# Side-chain changes in an antibody Fv against a bacterial glutaredoxin

The target is a glutaredoxin from Pseudomonadota, one of a family of small thiol-disulfide exchange proteins.

Target sequence: MKPVTLYSTSHCPYCVNAKSLLARKGVTPNEIDVGSSPQALAQMMERTRRRTVPQIYIGELHVGGFDDLAALERRGELDGLLQG

Starting Fv: VH: EVQLVESGGGLVQPGGSLRLSCAASGFTFSDFEMNWVRQAPGKGLEWVGEIFNKGYGGTTHYAESVKGRFTISRDDSKNSLYLQMNSLKTEDTAVYYCARLNEPSDYMDSEDERKDPWGQGTTVTVSS VL: DIVMTQTPLSLSVTPGQPASISCKSSQSFLGKHGDKNLNWVLQKPGQSPQRLIYELSKRDSGVPDRFSGSGSGTDFTLKISRVEAEDVGVYYCMQAGLFITFGQGTKLEIK

In silico complex, binder last:
């Protein structure tokens, strides 16, 4: 299983949805709370050029947000990406 | 109705200070990042800085031209955005707008939250 | 800083004819959906700016379908299929990535 990174905030419905989908695959992501420090928000923005959560990585692959993760699942591609 | 109204502009000497205010109504102010943008006479738009909402830690970012001199703050209980301008220079002369510049994210709650309002602007003149 | 360069800076168009405004960024918008950071803003004479296009190609509320945005990489375009008198003003491209920067503006006039 490749490591999964999730950028999130404490009040984020789509972050909850992303975690639920990953949990159905047996994955607990490494969460980075961008509200906890300016450095965490800056890291997300520099790495992704996006300003909103969630942002999801599988290994070094930037998946995007929840809609992108869900699309991978609908196409049957998510399991392969998680396995490597 | 979504509205932003700036105030506090005026004439000030170089080296002086001025505080701008922006009153928001018609949307859930506390959910949004807010921005200041300025327009010097006869010139284009220049971003001044931003302040994220509390969920993102209230983090601020500034254009290099104003960093260290300007401070953005917000008071969500008053639906208000502020710009404290210190050490003013003549090149800071402009109309200052408050604006919501970010499109709604994946967690939008209402149609009114999808508008991108700008205020009418307040004029700051820095001259001797 | 990402520099946004617009061409032309001024455009005079006969009513009913198409118009096209180019915007080039000094850097590619990196990451997944990075080109969705591209927006267009219109400032009509004597008015405050207003958002026209967001997320590269989505029209804001009330914007007529004669306006369309497109592009990828570093090259972006705003098209007006048939210019009307109400379309006069200054058009700015705006990137909202790490920071926010505007193009220089393109003044659209009716001739």
């Amino acid at each position: 299983m490749k490591p999964v990174t999730l950028y999130s905030t404490s009040h984020c419905p789509y972050c909850v949805n992303a975690k639920s989908l990953l949990a159905r695959k047996g994955v607990t992501p490494n969460e980075i709370d961008v509200g906890s420090s300016p450095q965490a928000l800056a890291q997300m923005m520099e790495r992704t050029r996006r300003r909103t959560v969630p942002q999801i990585y599988i290994g070094e692959l930037h998946v995007g947000g929840f809609d992108d993760l869900a699309a991978l699942e609908r196409r049957g591609e998510l399991d392969g990406l998680l396995q490597g | 109705e979504v509205q932003l109204v700036e105030s506090g502009g005026g004439l000030v000497q170089p080296g002086g200070s001025l505080r701008l205010s922006c009153a928001a109504s018609g949307f859930t102010f506390s959910d949004f990042e807010m921005n200041w943008v300025r327009q010097a006479p006869g010139k284009g738009l220049e971003w001044v800085g931003e302040i994220f909402n509390k969920g993102y830690g209230g983090t601020t970012h500034y254009a290099e031209s104003v960093k260290g001199r300007f401070t953005i703050s917000r008071d969500d209980s008053k639906n208000s955005l502020y710009l404290q301008m210190n050490s003013l220079k003549t090149e800071d002369t402009a109309v200052y707008y408050c604006a919501r510049l970010n499109e709604p994210s994946d967690y939008m709650d209402s149609e009114d939250e999808r508008k991108d309002p700008w205020g009418q602007g307040t004029t700051v003149t820095v001259s001797s | 800083d990402i520099v946004m360069t617009q061409t032309p800076l001024s455009l005079s168009v006969t009513p009913g004819q198409p118009a096209s405004i180019s915007c080039k960024s000094s850097q590619s918008f990196l990451g997944k959906h990075g080109d969705k950071n591209l927006n267009w803003v219109l400032q009509k004479p004597g008015q405050s700016p207003q958002r026209l296009i967001y997320e590269l190609s989505k029209r804001d509320s009330g914007v007529p379908d004669r306006f369309s945005g497109s592009g990828s990489g570093t090259d972006f375009t705003l098209k007006i299929s048939r210019v009307e008198a109400e379309d006069v003003g200054v058009y700015y491209c705006m990137q909202a990535g790490l920071f926010i920067t505007f193009g220089q503006g393109t003044k659209l006039e009716i001739k």

The site includes the target loop running through Arg49, Arg50, Arg51, Thr52 and Val53. Around it lie helical residues such as Tyr14, Leu41, Met45 and Asp67, and a strand from His62 to Gly64.

Numbering is sequential along each chain rather than by an antibody scheme. Antibody residues are labelled heavy-chain or light-chain, and unlabelled numbered residues are the target's. Both the structures and each change's effect on binding are computational predictions, not measurements.

## Light-chain K32Y

K32Y, in CDR-L1, ranks lower than the starting design, which remains the running best. The lysine lies along His62, Val63 and Gly64, its backbone hydrogen-bonded to His62. Tyrosine loses that bond and the Gly64 contact, suggesting that the ring fits the strand less well. A new salt bridge from light-chain Lys36 to Asp68 apparently does not compensate.

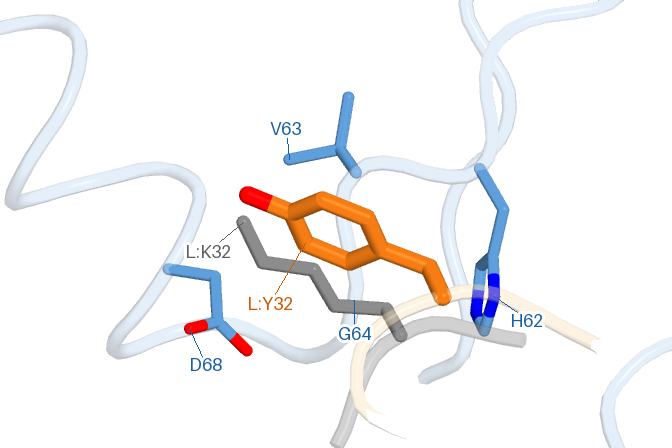
Light-chain K32Y, with the old side chain gray, the new one orange, and target residues His62, Val63, Gly64 and Asp68 blue. Throughout, dashed lines are the polar contacts of just the one model drawn; the description keeps to bonds found in a majority of the models.

## Heavy-chain F52S

The calculation strongly disfavors F52S in CDR-H2. Phenylalanine rests against Leu41 and Met45, a hydrophobic patch that a small, polar serine is poorly suited to cover. The variant cannot be placed reliably on the target, so lost packing is only an inference.

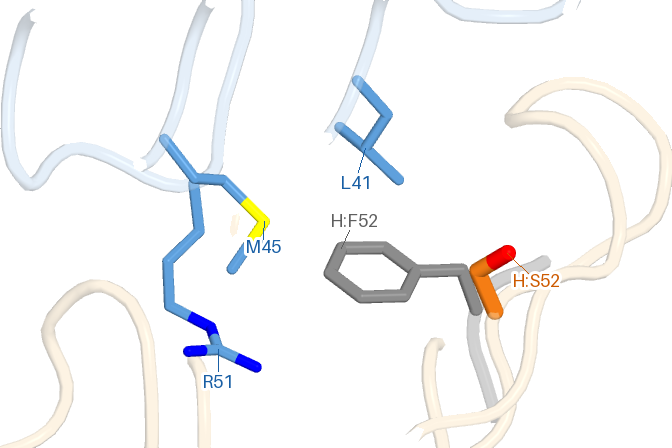
Heavy-chain F52S laid onto the earlier design's pose, with Leu41, Met45 and Arg51.

## Heavy-chain Y107F

Y107F, in CDR-H3, is predicted to be harmless but no better, and tyrosine stays. Phenylalanine keeps the contact with Tyr14 and adds one with Phe66. Neither the hydroxyl nor the extra packing seems to count for much.

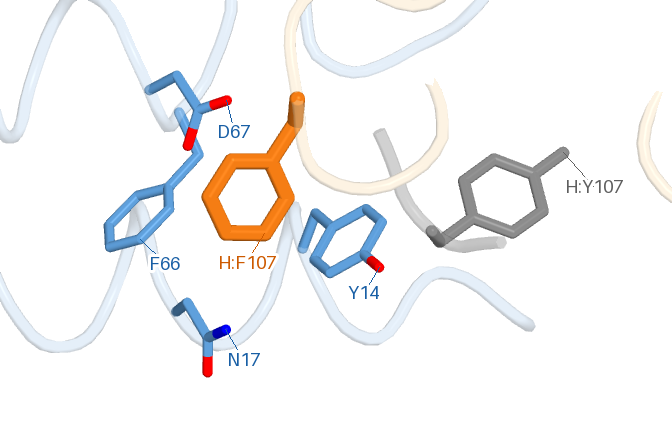
Heavy-chain Y107F, with the old binder laid onto the new pose beside Tyr14, Asn17, Phe66 and Asp67.

## Heavy-chain Y56V

With Y56V in CDR-H2, the design ranks far lower. The tyrosine nestles among Thr9, Val34, Leu41, Thr52 and Val53, and hydrogen-bonds to the Val53 backbone. No dependable arrangement emerges for the valine variant, probably because a short, branched side chain can neither fill this space nor supply the bond.

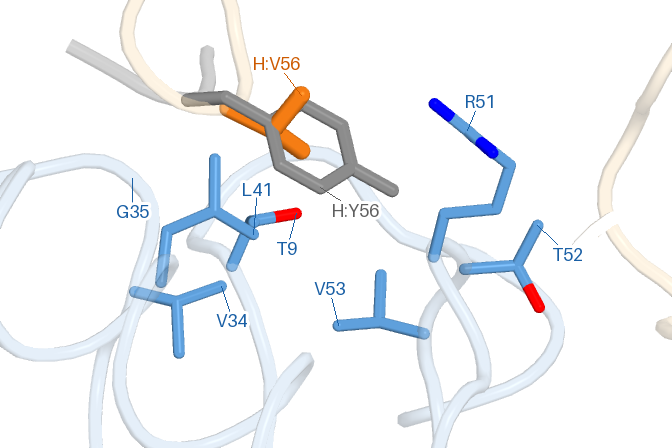
Heavy-chain Y56V among target residues including Thr9, Val34, Leu41, Thr52 and Val53.

## Heavy-chain F52E

F52E is predicted to be very harmful. It puts a carboxylate where the CDR-H2 ring meets Leu41 and Met45, and the modelled complex is too uncertain to read new contacts from. Taken with serine, this suggests that the position needs nonpolar bulk, despite the arginines nearby.

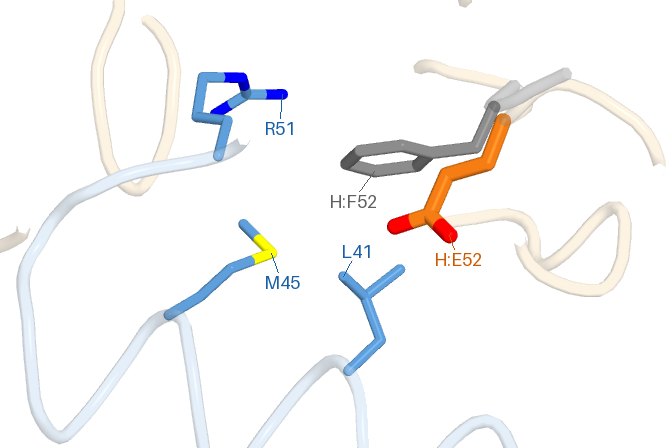
Heavy-chain F52E superimposed on the earlier design's pose, near Leu41, Met45 and Arg51.

## Light-chain A96L

The calculation favors A96L in CDR-L3, and this variant becomes the running best. Alanine only grazes Arg51, whereas leucine packs against it and hydrogen-bonds to it through the main chain. The larger side chain plausibly steadies an arginine that also pairs with heavy-chain glutamates. Elsewhere, heavy-chain Glu103 gains packing and a hydrogen bond with Thr52, and light-chain His33 takes over the His62 contact from light-chain Lys32, so the benefit may extend beyond the leucine.

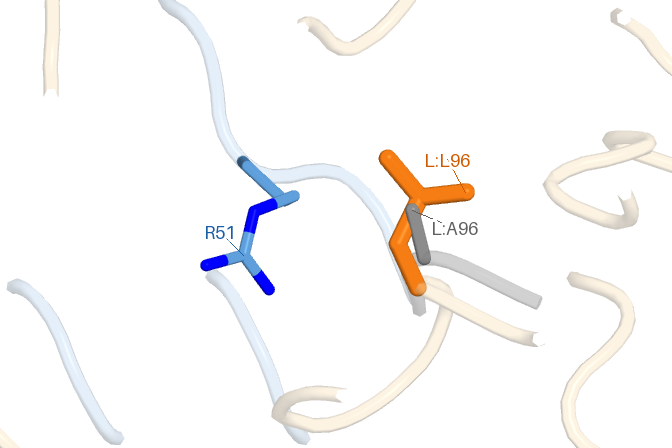
Light-chain A96L beside Arg51.

## Heavy-chain E33D

E33D, in CDR-H1, ranks far below the running best. Glutamate forms a salt bridge with Arg51, which aspartate scarcely reaches. The charge is the same, so the missing methylene is the likely problem: an ion pair depends on distance as well as sign. Light-chain His33 also trades its packing against His62 for Arg50.

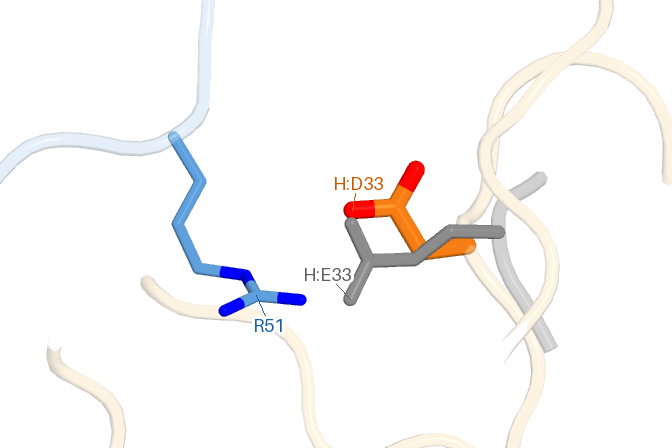
Heavy-chain E33D beside Arg51.

## Light-chain N37T

The CDR-L1 change N37T is disfavored by the calculation. Asparagine hydrogen-bonds to the Arg49 backbone, while threonine only brushes Arg49 and Arg50, its hydroxyl presumably falling short of where the amide sits. Light-chain Gly97 gains a backbone hydrogen bond to Arg51, but heavy-chain Glu103 loses its packing and hydrogen bonds with Thr52.

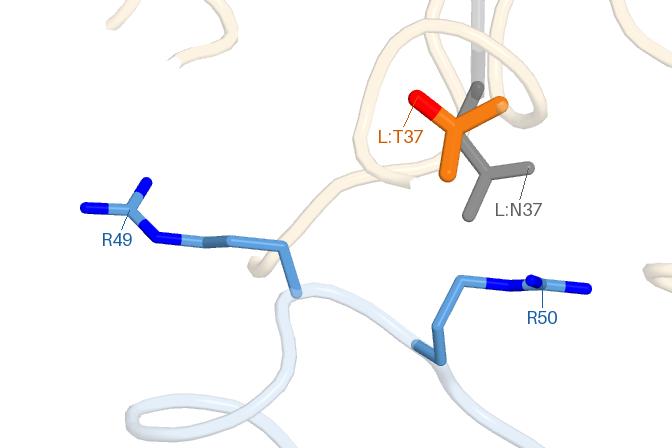
Light-chain N37T with Arg49 and Arg50.

## Light-chain N37S

N37S ranks much lower than the running best, so asparagine stays. Serine likewise gives up the Arg49 backbone bond and hardly meets Arg49 or Arg50. Light-chain Gly97 and light-chain Ile100 pick up contacts with Arg51, but heavy-chain Glu103 loses part of its hold on Thr52, and heavy-chain Tyr107 leaves Tyr14. Both replacements point to a need for the amide's reach and geometry.

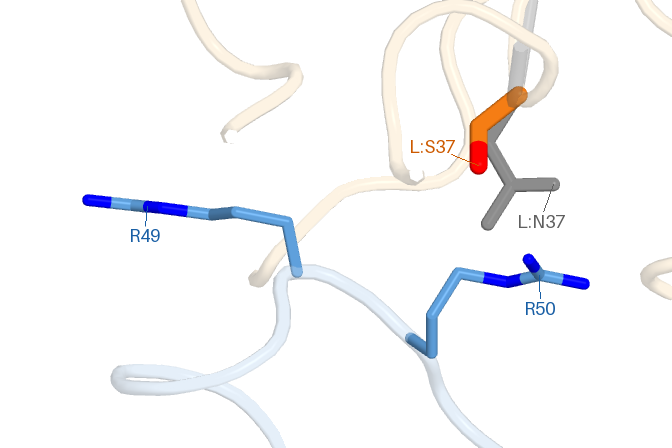
Light-chain N37S with Arg49 and Arg50.

## Heavy-chain Y56H

Y56H is heavily disfavored by the calculation. As with valine, there is no trustworthy placement on the target. Histidine is aromatic, but smaller and more polar than tyrosine, and probably cannot both pack between Val34 and Leu41 and reach the Val53 backbone. These variants do not separate the value of tyrosine's ring from that of its hydroxyl.

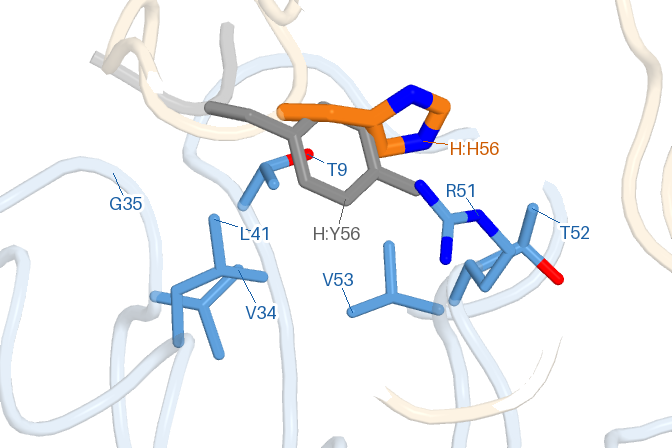
Heavy-chain Y56H laid onto the earlier design's pose, with target residues including Thr9, Val34, Leu41 and Val53.

## Light-chain F29Y

F29Y, in CDR-L1, ranks about level with the running best and is not kept. Phenylalanine makes only glancing contact with Arg49, and tyrosine has no consistent partner. Light-chain Leu96 and light-chain Phe99 lose their backbone bonds to Arg51, and the latter leaves Met45. New backbone bonds from light-chain Gly97 to Arg51 and light-chain His33 to Arg50 may offset this.

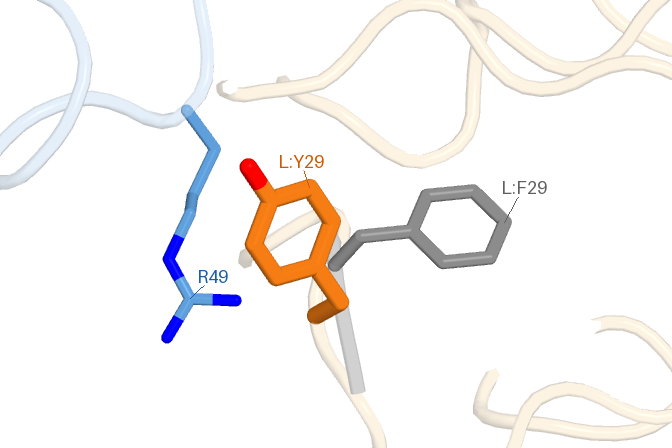
Light-chain F29Y near Arg49.

## Heavy-chain E103Y

In CDR-H3, E103Y is predicted to be harmful. The glutamate lies along Arg50, Arg51 and Thr52, forming a salt bridge with Arg50 and hydrogen bonds to the Arg51 and Thr52 backbone and the Thr52 side chain. Tyrosine packs against and hydrogen-bonds to Arg51 alone, and the Fv shifts.

Heavy-chain Asp106 now moves away from Asp67 to engage Arg50 and Gln55, and the heavy-chain Met108 backbone bonds to Asp67. However, light-chain Asn37 loses its Arg49 bond and light-chain His33 leaves His62. The rearrangement seems a poor substitute for a carboxylate that matches both the loop's charge and its hydrogen-bond donors.

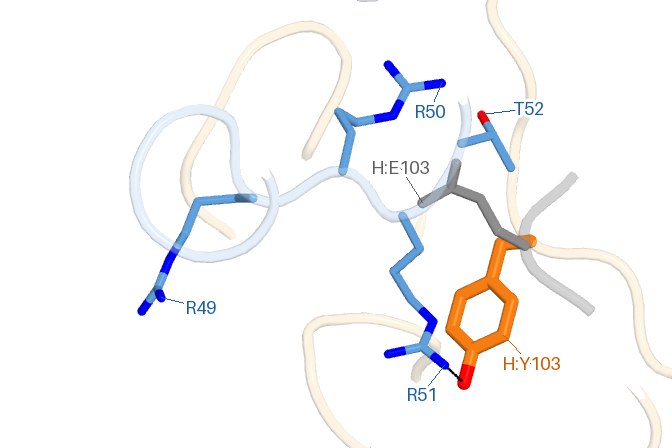
Heavy-chain E103Y with Arg49, Arg50, Arg51 and Thr52.

## Heavy-chain G55D

G55D, in CDR-H2, is predicted to be helpful and joins light-chain A96L in the running best. Glycine skims Thr9 and Gly35, while aspartate packs against Thr9. That added contact may contribute, as might a less flexible loop next to heavy-chain Tyr56. No salt bridge appears, so the contacts offer only a partial explanation.

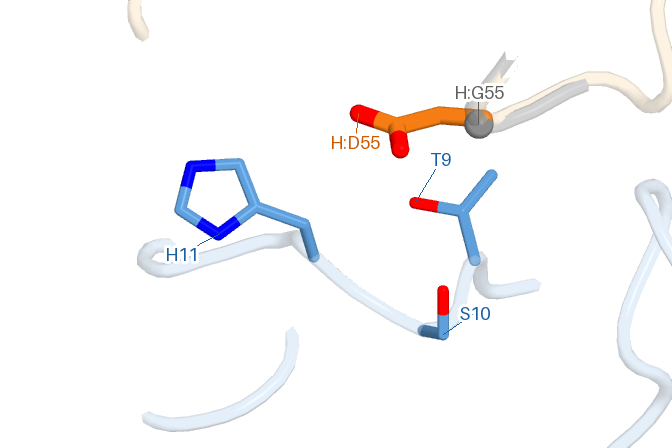
Heavy-chain G55D with Thr9, Ser10 and His11.

## Heavy-chain Y107S

Y107S leaves the ranking essentially unchanged and is not carried forward. Serine still contacts Tyr14, although light-chain Leu98 loses its packing against Glu46. With phenylalanine and serine both tolerated, this CDR-H3 position does not appear to need a ring.

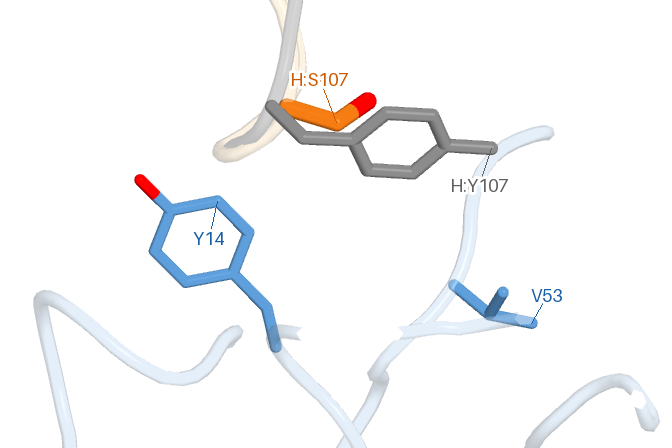
Heavy-chain Y107S with Tyr14 and Val53.

## Heavy-chain D106E

The calculation neither favors nor disfavors D106E in CDR-H3, so aspartate remains. Glutamate loses the hydrogen bond to the Phe66 backbone, which suggests that this bond is dispensable. Both acids sit against the similarly charged Asp67, so any repulsion there persists.

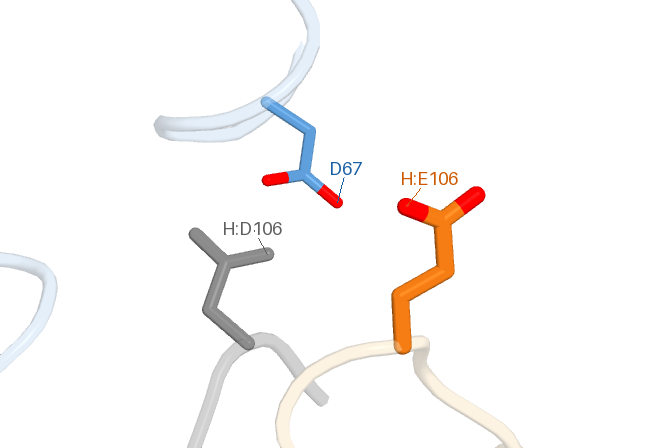
Heavy-chain D106E, with the old binder laid onto the new pose beside Asp67.

## Light-chain F99Y

F99Y, in CDR-L3, is predicted to be neutral, and the running best stands. Phenylalanine packs against Met45 and makes a backbone hydrogen bond to Arg51, whereas tyrosine keeps only a faint contact with Arg51. The contacts do not explain why these losses cost so little.

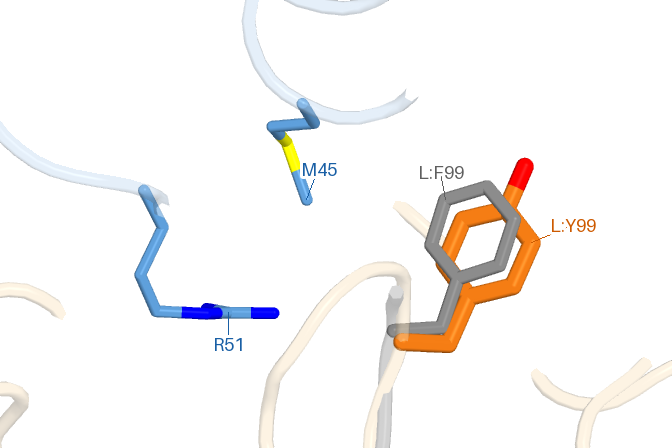
Light-chain F99Y with Met45 and Arg51.

## Light-chain A96L with heavy-chain G55D

The best design overall carries these two changes. It ranks far higher than the start, and its interface is predicted with confidence.

Final Fv: VH: EVQLVESGGGLVQPGGSLRLSCAASGFTFSDFEMNWVRQAPGKGLEWVGEIFNKDYGGTTHYAESVKGRFTISRDDSKNSLYLQMNSLKTEDTAVYYCARLNEPSDYMDSEDERKDPWGQGTTVTVSS VL: DIVMTQTPLSLSVTPGQPASISCKSSQSFLGKHGDKNLNWVLQKPGQSPQRLIYELSKRDSGVPDRFSGSGSGTDFTLKISRVEAEDVGVYYCMQLGLFITFGQGTKLEIK

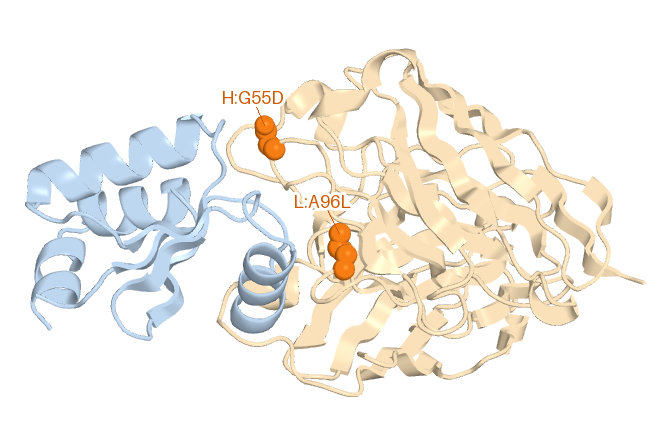
The whole final complex, with the target pale blue, the binder pale orange, and the side chains of light-chain A96L and heavy-chain G55D as orange spheres.

The predictions favor a binder that surrounds the target's arginine-rich loop with side chains long enough to reach it. Heavy-chain Glu33 and heavy-chain Glu50 (the latter never varied) pair with Arg51, while light-chain Leu96 packs against it. Heavy-chain Glu103 engages Arg50 and the loop backbone, and light-chain Asn37 offers an amide to the Arg49 backbone.

Beside that loop, the predictions favor large aromatics in CDR-H2: heavy-chain Phe52, which lies against Leu41 and Arg51 in the final model, and heavy-chain Tyr56, which reaches the Val53 backbone. Aspartate is preferred to glycine at heavy-chain 55, and lysine to tyrosine at light-chain 32. Heavy-chain 106 and 107 and light-chain 29 and 99 tolerate the replacements tried.

By these calculations, the changes to avoid are shortening the polar side chains at heavy-chain 33 and light-chain 37, trading the acid at heavy-chain 103 for a ring, and replacing either CDR-H2 aromatic with something smaller or more polar.